A nanobody against a VOC family protein from Actinomycetes

The starting design was a 120-residue nanobody that sat against its target, a VOC family protein from Actinomycetes, using all three CDRs and part of its framework. The structures and binding outcomes described here are computational predictions, and none comes from an assay.

Target sequence: MARLHDIVIDCARPAVTARFWAAALDGYAVAPYDDAELARLRALGIAGPEDDPTVLVEPRGVGPRLWCRLVPEPKRTRNRLHLDLVSPAPP

Starting nanobody: QVQLQESGGGLVQAGGSLRLSCAASGSTGGIVYMGWYRQAPGKEREFVAGIVSNGKKNYADSVKGRFTISRDNDTVYLQMNSLKPEDTAVYYCAALAYLSENSYDLERYWGQGTQVTVSS

Folding the sequences together gives this model.
Amino acid sequence: MARLHDIVIDCARPAVTARFWAAALDGYAVAPYDDAELARLRALGIAGPEDDPTVLVEPRGVGPRLWCRLVPEPKRTRNRLHLDLVSPAPP
Amino acid sequence: QVQLQESGGGLVQAGGSLRLSCAASGSTGGIVYMGWYRQAPGKEREFVAGIVSNGKKNYADSVKGRFTISRDNDTVYLQMNSLKPEDTAVYYCAALAYLSENSYDLERYWGQGTQVTVSS
């Protein structure tokens, strides 16, 4: 049985969108930025986490990773969201 | 694939100005960042200025207040004012683009470079 591994969410402000989903989804958090991640951003000419074009929201347990990615063309931005939420049993 | 073509380099006296242009062609729909790097002889390539697809601009400390980056569609510009001899370098355009329509993986592309020479 195949499992959903990643969900990609196109957005205008990845860091803002990522914080929204981390707050909205139980067991999810924005992936931390350690020194290696900050160095990666600087090497790409990205000033810091608020400007990261690809922000990861990760589950603490089982579940797909959410990637909030910057849309390539701002004037054609639509929030495209496809969430496959899996519950062990309905209440 | 993205192809980048720089133009606008040349020889200028200290205190003068130049405007660099970089046109992107090919599969440009996935570009989320365009920017400029420079490399002086015997030195490592260094970041100069960048613009994200959401319009956010970033500058190296050494050029803040003198250089301005802007973007019109798939063309990025670097206005260089108050030029100094230490700005002499080959200037490279760079772009970051997604590998595919739904990918979060980025690939970096480089132009061939344009020479900027600032004389005393």
């Amino acid at each position: 049985m195949a499992r959903l591994h990643d969900i990609v969410i196109d957005c205008a402000r990845p860091a803002v969108t990522a914080r929204f989903w981390a707050a909205a989804l139980d067991g999810y958090a924005v992936a931390p930025y350690d020194d290696a991640e900050l160095a990666r951003l600087r090497a790409l000419g990205i000033a810091g986490p608020e400007d990261d074009p690809t922000v990861l929201v990760e589950p603490r347990g089982v579940g797909p990773r959410l990637w909030c990615r910057l849309v390539p063309e701002p004037k054609r931005t639509r929030n495209r969201l496809h969430l496959d939420l899996v519950s062990p049993a309905p209440p | 694939q993205v192809q980048l073509q720089e133009s606008g380099g040349g020889l200028v006296q200290a205190g003068g100005s130049l405007r660099l242009s970089c046109a992107a062609s090919g599969s440009t729909g996935g570009i989320v960042y365009m920017g400029w790097y420079r490399q002086a002889p015997g030195k490592e390539r260094e970041f100069v200025a960048g613009i994200v697809s959401n319009g956010k601009k970033n500058y190296a400390d050494s050029v803040k207040g003198r250089f301005t980056i802007s973007r019109d569609n798939d063309t990025v510009y670097l206005q260089m004012n108050s030029l100094k001899p230490e700005d002499t370098a080959v200037y490279y355009c760079a772009a970051l683009a997604y590998l595919s329509e739904n990918s979060y993986d980025l690939e970096r592309y480089w132009g061939q470079g344009t020479q900027v020479t600032v004389s005393s």

Numbering runs sequentially along each chain and follows no antibody scheme. Val32 in CDR1, with Ser53 and Asn54 in CDR2, gathered around the target loop from Leu70 to Pro72, while the nanobody's Lys56 formed a salt bridge to target Asp51. Framework Tyr37 and Phe47, with Leu96 and Arg108 of CDR3, met the end of a target helix at Ala43, Leu44 and Gly45. CDR3 also lay across the target's strands, placing its Tyr98 against Thr54 and Arg69 and its Tyr104 among Asp6, Val8, Arg65 and Trp67. Each step made swaps in the parent, the best nanobody so far, and was judged against it.

Step 1. L106F enlarged a CDR3 leucine that only grazed target Pro53. Predicted affinity decreased, and the starting design remained the parent. The variant could not be placed on the target with confidence, so there were no contacts to explain the loss.

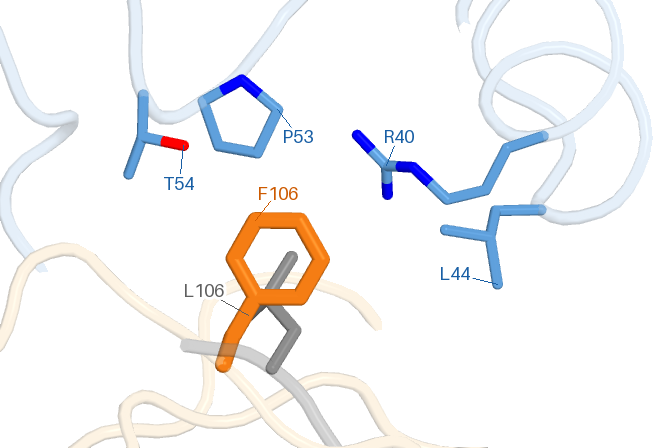
L106F is shown with the old side chain in gray, the new one in orange, and target Arg40, Leu44, Pro53 and Thr54 in blue. These views use one predicted model apiece and draw its polar contacts as dashes; only those that persist from model to model count as bonds in the text.

Step 2. V32E/S53N/K56H changed the valine resting on target Leu70 and Pro72, the serine that touched Pro72 and hydrogen-bonded to the Val71 backbone, and the lysine paired with Asp51. The combination was expected to hurt and was dropped. No reliable binding mode emerged. Putting a charge against a nonpolar patch and giving up a salt bridge were both plausible costs, though they could not be separated.

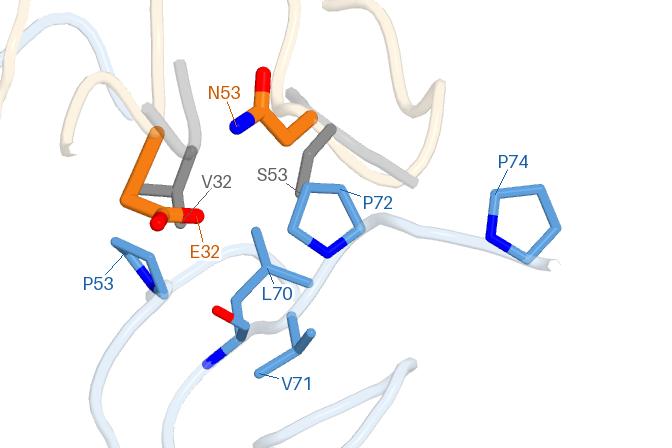
V32E and S53N are shown beside target Pro53, Leu70, Val71, Pro72 and Pro74.

Step 3. V32F/S53D/E101T altered the same valine and serine at the target's Leu70 to Pro72 loop, plus a CDR3 glutamate whose backbone bonded to target Arg69. Predicted affinity fell, so the parent stayed. The complex was too uncertain to read. Since a main-chain bond can often survive a change of side chain, suspicion fell more on the added bulk and charge beside the target loop.

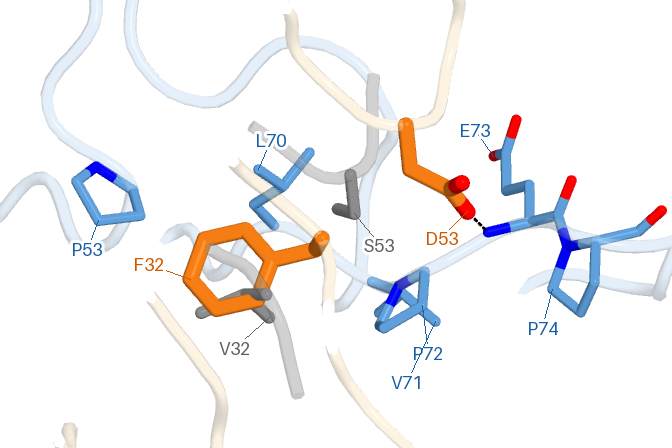
V32F and S53D appear with target Pro53 and the stretch from Leu70 to Pro74.

Step 4. G29S gave a small polar side chain to a CDR1 glycine at the fringe of target Pro72. Predicted affinity was essentially unchanged, and the swap was not kept. The serine remained just as peripheral. Elsewhere, nanobody Tyr37 lost its hydrogen bond to the target's Leu44 backbone, which suggested that this bond contributed little here.

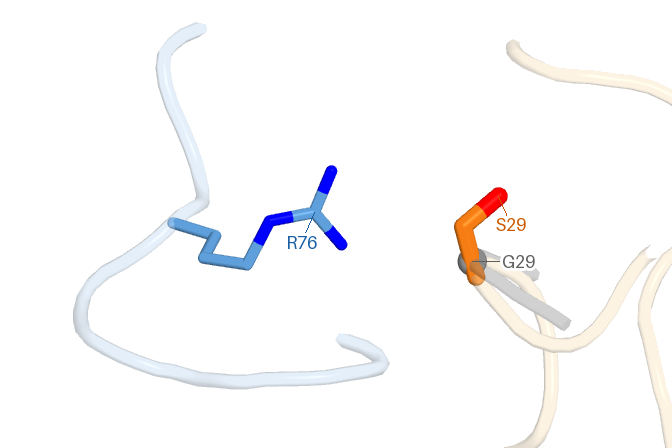
G29S is shown with target Arg76.

Step 5. V32I/Y33M lengthened the valine on target Leu70 and Pro72 and replaced the neighbouring tyrosine, which only brushed target Leu44 and Gly45. The pair was expected to help, and this design became the parent. Ile32 now lay against target Pro53 and Pro72, while Met33 lightly touched target Gly45 and Ile46. The nanobody's Tyr37 lost its bond to Leu44, and its Lys56 stopped packing against Asp51. A larger aliphatic group may have fitted better between the prolines, or a flexible methionine may have suited the helix end better than a rigid ring, but neither swap was tested alone.

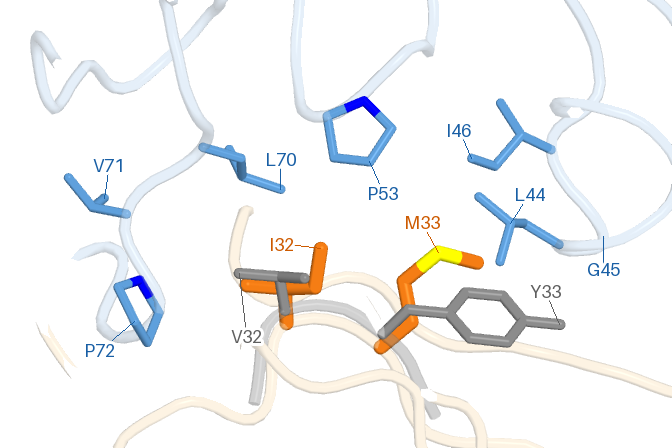
V32I and Y33M are shown among target Leu44, Gly45, Ile46, Pro53, Leu70 and Pro72.

Step 6. Y104G removed the CDR3 side chain that hydrogen-bonded to target Asp6 and Arg65 and leaned on Asp6 and Trp67. Predicted affinity decreased, and the tyrosine was retained. The variant had no dependable placement. Glycine would have left that part of the target's sheet uncovered and might also have loosened CDR3.

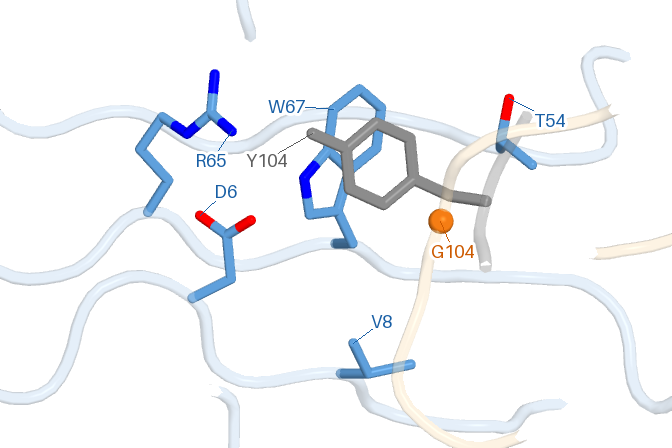
Y104G is shown facing target Asp6, Val8, Thr54, Arg65 and Trp67.

Step 7. G29M/I31L/S53E combined swaps at two CDR1 residues that skimmed target Pro72 with one at the serine bonded to the target's Val71 backbone. This set was expected to hurt and was discarded. With no trustworthy complex, the cause stayed open, although a long, charged glutamate seemed a poor substitute for a small hydroxyl close to the target's main chain.

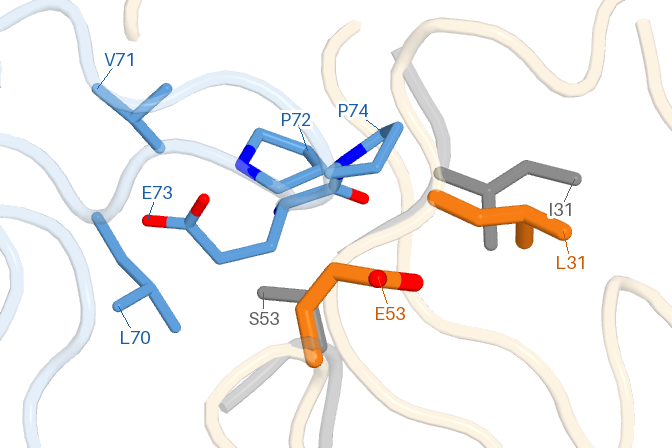
S53E and I31L appear alongside the target loop from Leu70 to Pro74.

Step 8. M33W/S53W put tryptophans in place of the methionine near target Gly45 and Ile46 and the serine against target Val71 and Pro72. Predicted affinity went down, leaving the parent in place. The modelling did not settle on a convincing arrangement. Crowding was a reasonable guess, particularly where an indole had to occupy the space of a serine.

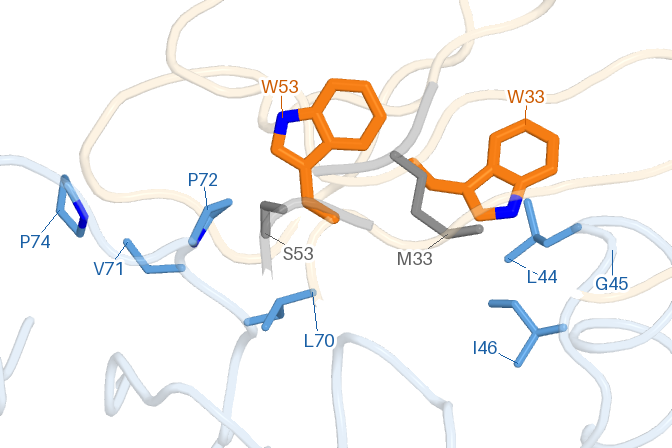
S53W and M33W are shown with target Leu44, Gly45, Ile46, Leu70, Val71 and Pro72.

Step 9. G29S was tried on the parent carrying Ile32 and Met33, where the glycine still made only glancing contact with target Pro72. It was expected to make no real difference and was not carried forward. The serine brushed target Pro72 and Arg76, apparently too lightly to matter.

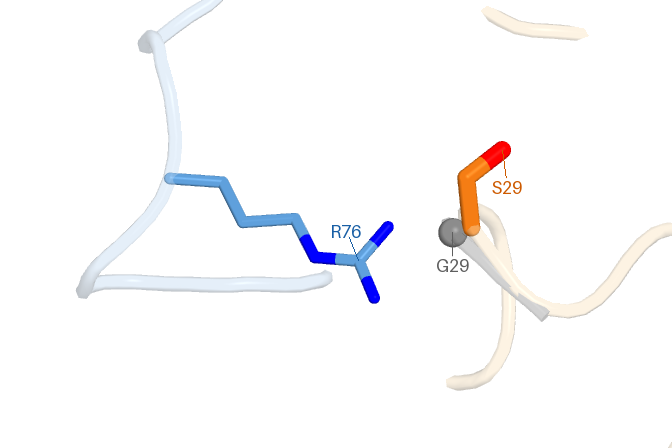
G29S is drawn beside target Arg76.

Step 10. G30L/V52F/R108Q replaced a glycine that grazed target Pro72, a CDR2 valine that scarcely reached target Leu70, and an arginine that lay on target Leu44 and bonded to the Ala43 and Leu44 backbone. Predicted affinity increased, and all three swaps entered the parent. Phe52 packed against target Ile46 and Leu70, whereas Leu30 and Gln108 made only faint contact. Around them, nanobody Ile32 gained contact with Leu70, Met33 settled onto Gly45, and Tyr37 bonded to the Ala43 backbone. An aromatic ring bridging hydrophobic side chains beyond valine's reach was the most visible explanation, though its share of the gain was not isolated.

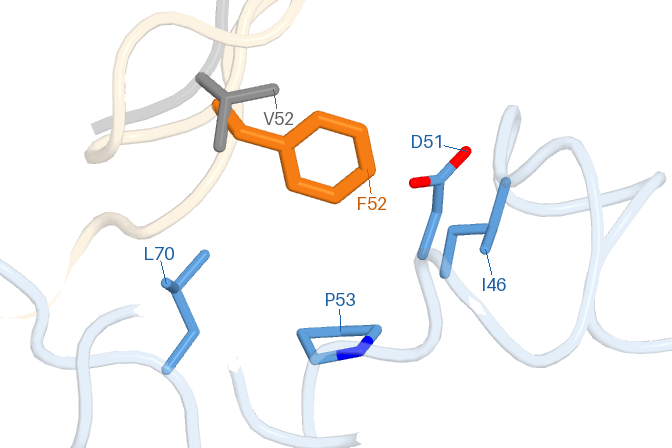
V52F is shown among target Ile46, Asp51, Pro53 and Leu70.

Step 11. I32D/S53K/S100D introduced charges at the isoleucine on target Pro53, Leu70 and Pro72, the serine bonded to target Val71, and a CDR3 serine at the edge of target Arg69. Predicted affinity decreased sharply, and the set was rejected. No credible complex was obtained. Burying an aspartate among prolines and a leucine would strip away its water without supplying a partner, a likely penalty to which the other swaps may have added.

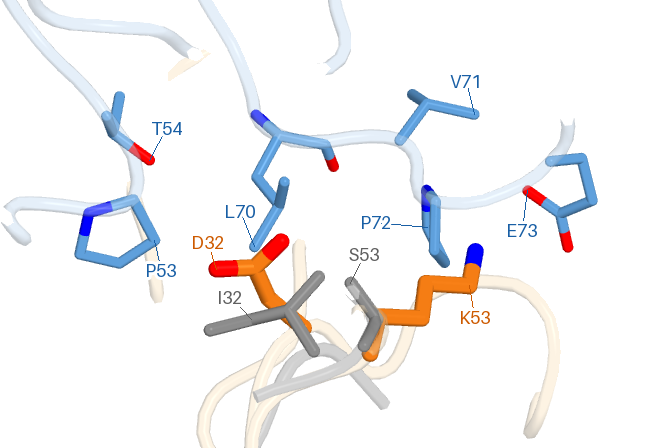
I32D and S53K appear with target Pro53, Thr54 and Leu70 through Glu73.

Step 12. G29L/L30P/S103L changed two CDR1 residues on the margin of target Pro72 and a CDR3 serine whose backbone bonded to target Arg69. The swaps were expected to hurt, so the parent stood. Leu103 kept the main-chain bond, Leu29 had no lasting contact, and Pro30 packed against target Pro72. Nanobody Asn58 also reached target Ala47. However, the nanobody's Ile32 and Tyr98 both came off Pro72, and its Ser53 lost the bond to Val71. The proline may have reshaped CDR1, gaining its own contact at the expense of more useful ones.

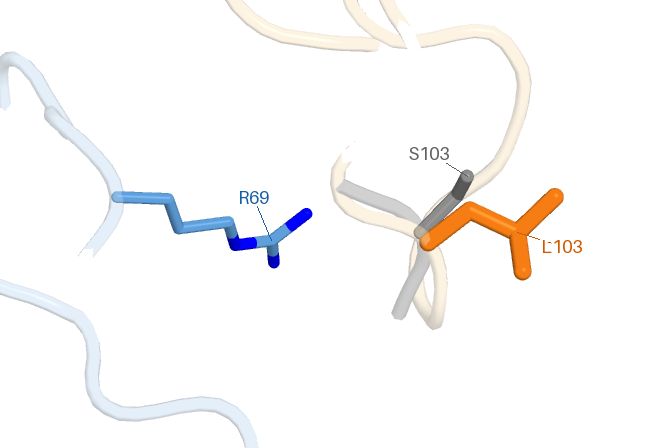
S103L is shown next to target Arg69.

Step 13. N54F/N102Q/Y104N replaced an asparagine that touched target Leu70 and bonded to the Ala12 backbone, another bonded to target His82, and the tyrosine over target Asp6, Val8, Arg65 and Trp67. Predicted affinity stayed about level, and the parent was kept. Phe54 lay on Leu70, Gln102 only brushed His82, and Asn104 packed against Trp67 and Arg69 without the tyrosine's hydrogen bonds. Nanobody Phe52 also left Ile46, and Ser53 lost its hold on Val71 and Pro72. The contacts did not explain why these losses cost so little, unless the new ring on Leu70 compensated.

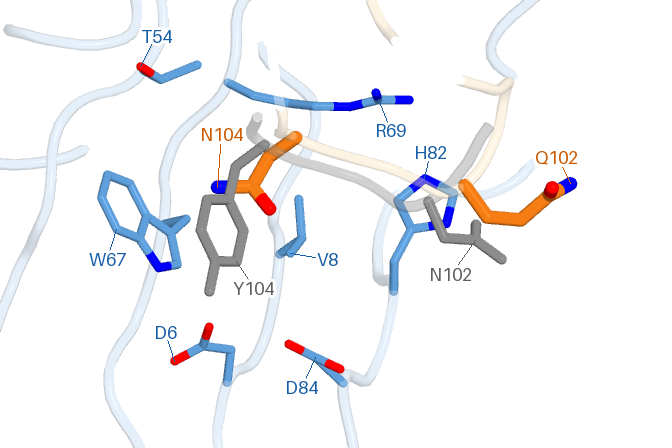
Y104N and N102Q are shown with target Asp6, Val8, Trp67, Arg69 and His82.

Step 14. Y98A/N102Y cut back the tyrosine that lay among target Thr54, Arg69, Leu70 and Pro72 and bonded to the Leu70 backbone, and enlarged the asparagine bonded to target His82. The pair was expected to hurt badly and was dropped. Ala98 barely reached Arg69, and Tyr102 only skimmed Val8 and Arg69. A new bond from the nanobody's Ser100 backbone to Arg69 did not make up the difference. Losing the central ring was probably the larger cost, since the His82 bond had also disappeared in step 13 without a net penalty.

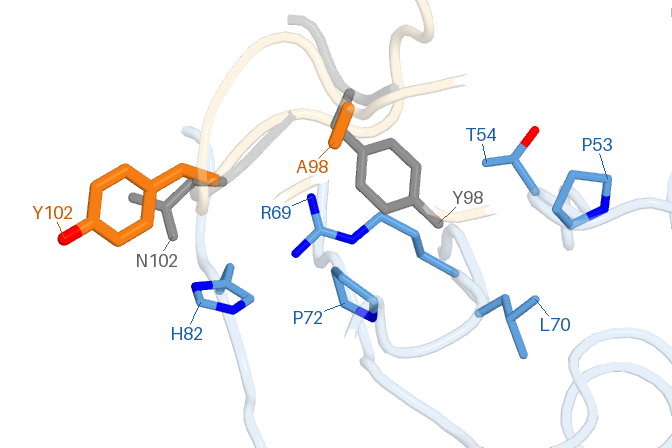
Y98A and N102Y appear among target Pro53, Thr54, Arg69, Leu70, Pro72 and His82.

Step 15. G29S/L30N/I32V made two residues at the rim of target Pro72 polar and shortened the isoleucine on target Pro53, Leu70 and Pro72. Predicted affinity hardly moved, and the swaps were not adopted. Ser29 and Asn30 stayed peripheral. Val32 held Pro53 and Leu70 but lost Pro72, while nanobody Tyr98 gained a bond to the target's Pro53 backbone. In this setting, either branched aliphatic residue seemed acceptable at position 32.

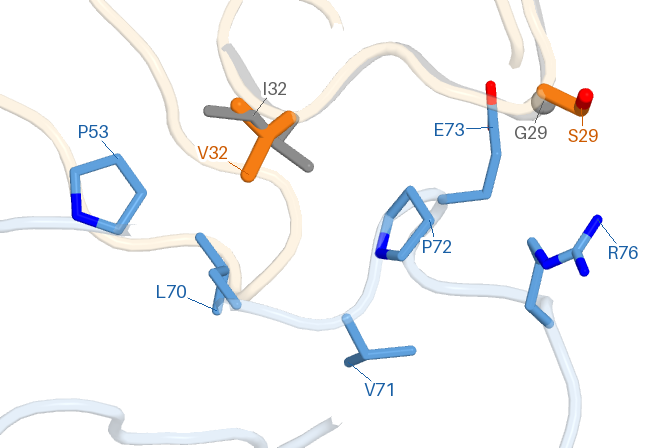
I32V and G29S are shown with target Pro53, Leu70, Pro72, Glu73 and Arg76.

Step 16. F52W/Y104F enlarged the ring on target Ile46 and Leu70 and removed the hydroxyl from the tyrosine bonded to target Asp6 and Arg65. Predicted affinity decreased, and the parent was unchanged. Phe104 preserved the packing on Asp6, Val8 and Trp67 but not the hydrogen bonds. Trp52 kept Ile46 and traded Leu70 for Pro53, and the contacts that nanobody Ile32, Met33 and Tyr37 had gained in step 10 disappeared. Either the missing hydroxyl or a shift forced by the larger indole could have been responsible.

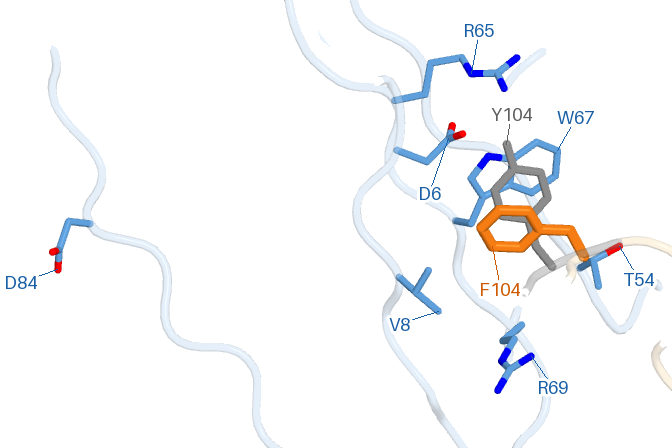
Y104F is shown against target Asp6, Val8, Arg65, Trp67 and Arg69.

Step 17. Y98H/Y104R replaced the tyrosine spanning target Thr54, Arg69, Leu70 and Pro72 and the one bonded to target Asp6 and Arg65. Together they were expected to hurt, and both tyrosines stayed. His98 retained the Leu70 backbone bond and still touched Arg69 and Pro72, but no longer packed against Thr54 or Leu70. Arg104 lay on Trp67 and formed a salt bridge to Asp6, while bringing its positive charge close to Arg65. That repulsion may have offset the salt bridge, and the smaller ring at position 98 probably filled its site less well.

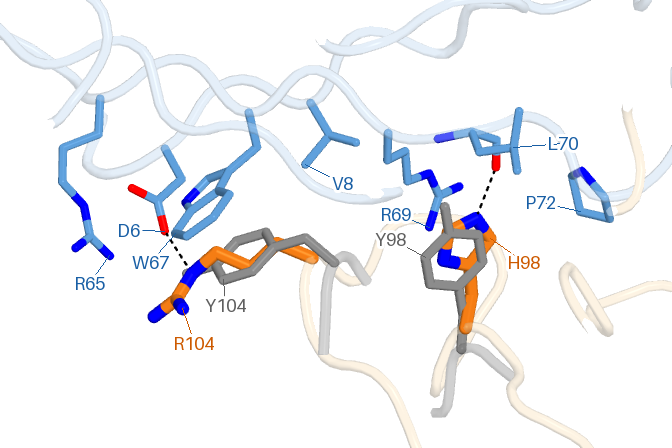
Y104R and Y98H appear with target Asp6, Arg65, Trp67, Arg69, Leu70 and Pro72.

Step 18. L106F was made in a parent whose leucine now rested on target Thr54. Predicted affinity increased, and the swap was kept. Phe106 held Thr54 and extended to target Leu44 and Pro53, although nanobody Ile32 lost contact with Leu70. The ring appeared to fill a largely nonpolar space between the target's helix and strand. The same swap had been expected to hurt in step 1, so the intervening changes had presumably seated the nanobody in a way that let it use the larger side chain.

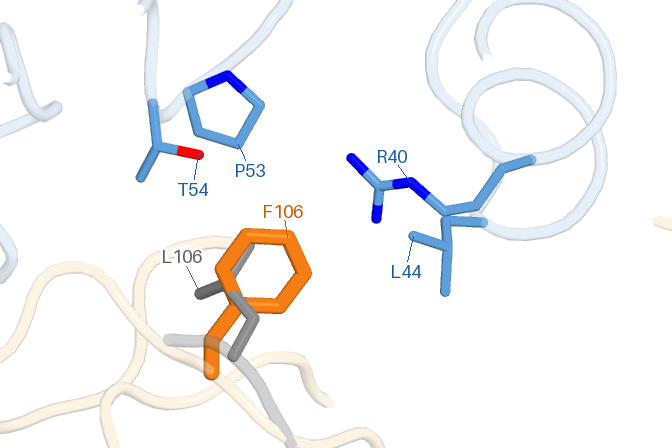
L106F is shown among target Arg40, Leu44, Pro53 and Thr54.

The best design overall came from step 18. It carried G30L/V32I/Y33M/V52F/L106F/R108Q, had a confidently modelled interface, and was predicted to bind far better than the starting nanobody.

Final nanobody: QVQLQESGGGLVQAGGSLRLSCAASGSTGLIIMMGWYRQAPGKEREFVAGIFSNGKKNYADSVKGRFTISRDNDTVYLQMNSLKPEDTAVYYCAALAYLSENSYDFEQYWGQGTQVTVSS

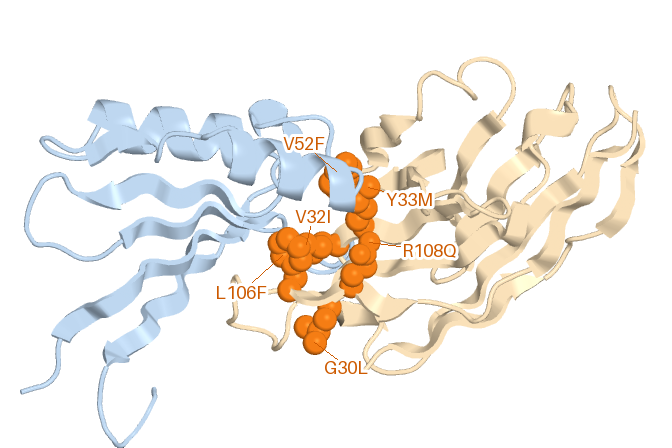
The whole final complex is shown with the target in pale blue, the nanobody in pale orange, and the side chains that differ from the start as orange spheres.

The predictions favored a binder that covered the target's nonpolar surface at Leu44, Ile46, Pro53, Leu70 and Pro72 with well-sized hydrophobic side chains. On this nanobody, that meant isoleucine or valine at 32, phenylalanine at 52 and, once the other swaps were present, phenylalanine at 106. Tyrosine was favored at 98, where it combined broad packing with a bond to the target backbone. It also suited 104, where it could lie on target Trp67 and bond to the oppositely charged Asp6 and Arg65, although asparagine was tolerated there in one combination.

Around that core, the favored design kept a small Ser53 against target Val71, Lys56 paired with target Asp51, Tyr37 bonded to the target's helix end, and CDR3 main-chain bonds to target Arg69. Small polar residues at nanobody positions 29 and 30 made little predicted difference. The predictions argued against glycine at 104 and, from combined swaps only, against acidic or aromatic residues at 32, larger residues at 53, smaller ones at 98, proline at 30, tryptophan at 52, and phenylalanine or arginine at 104.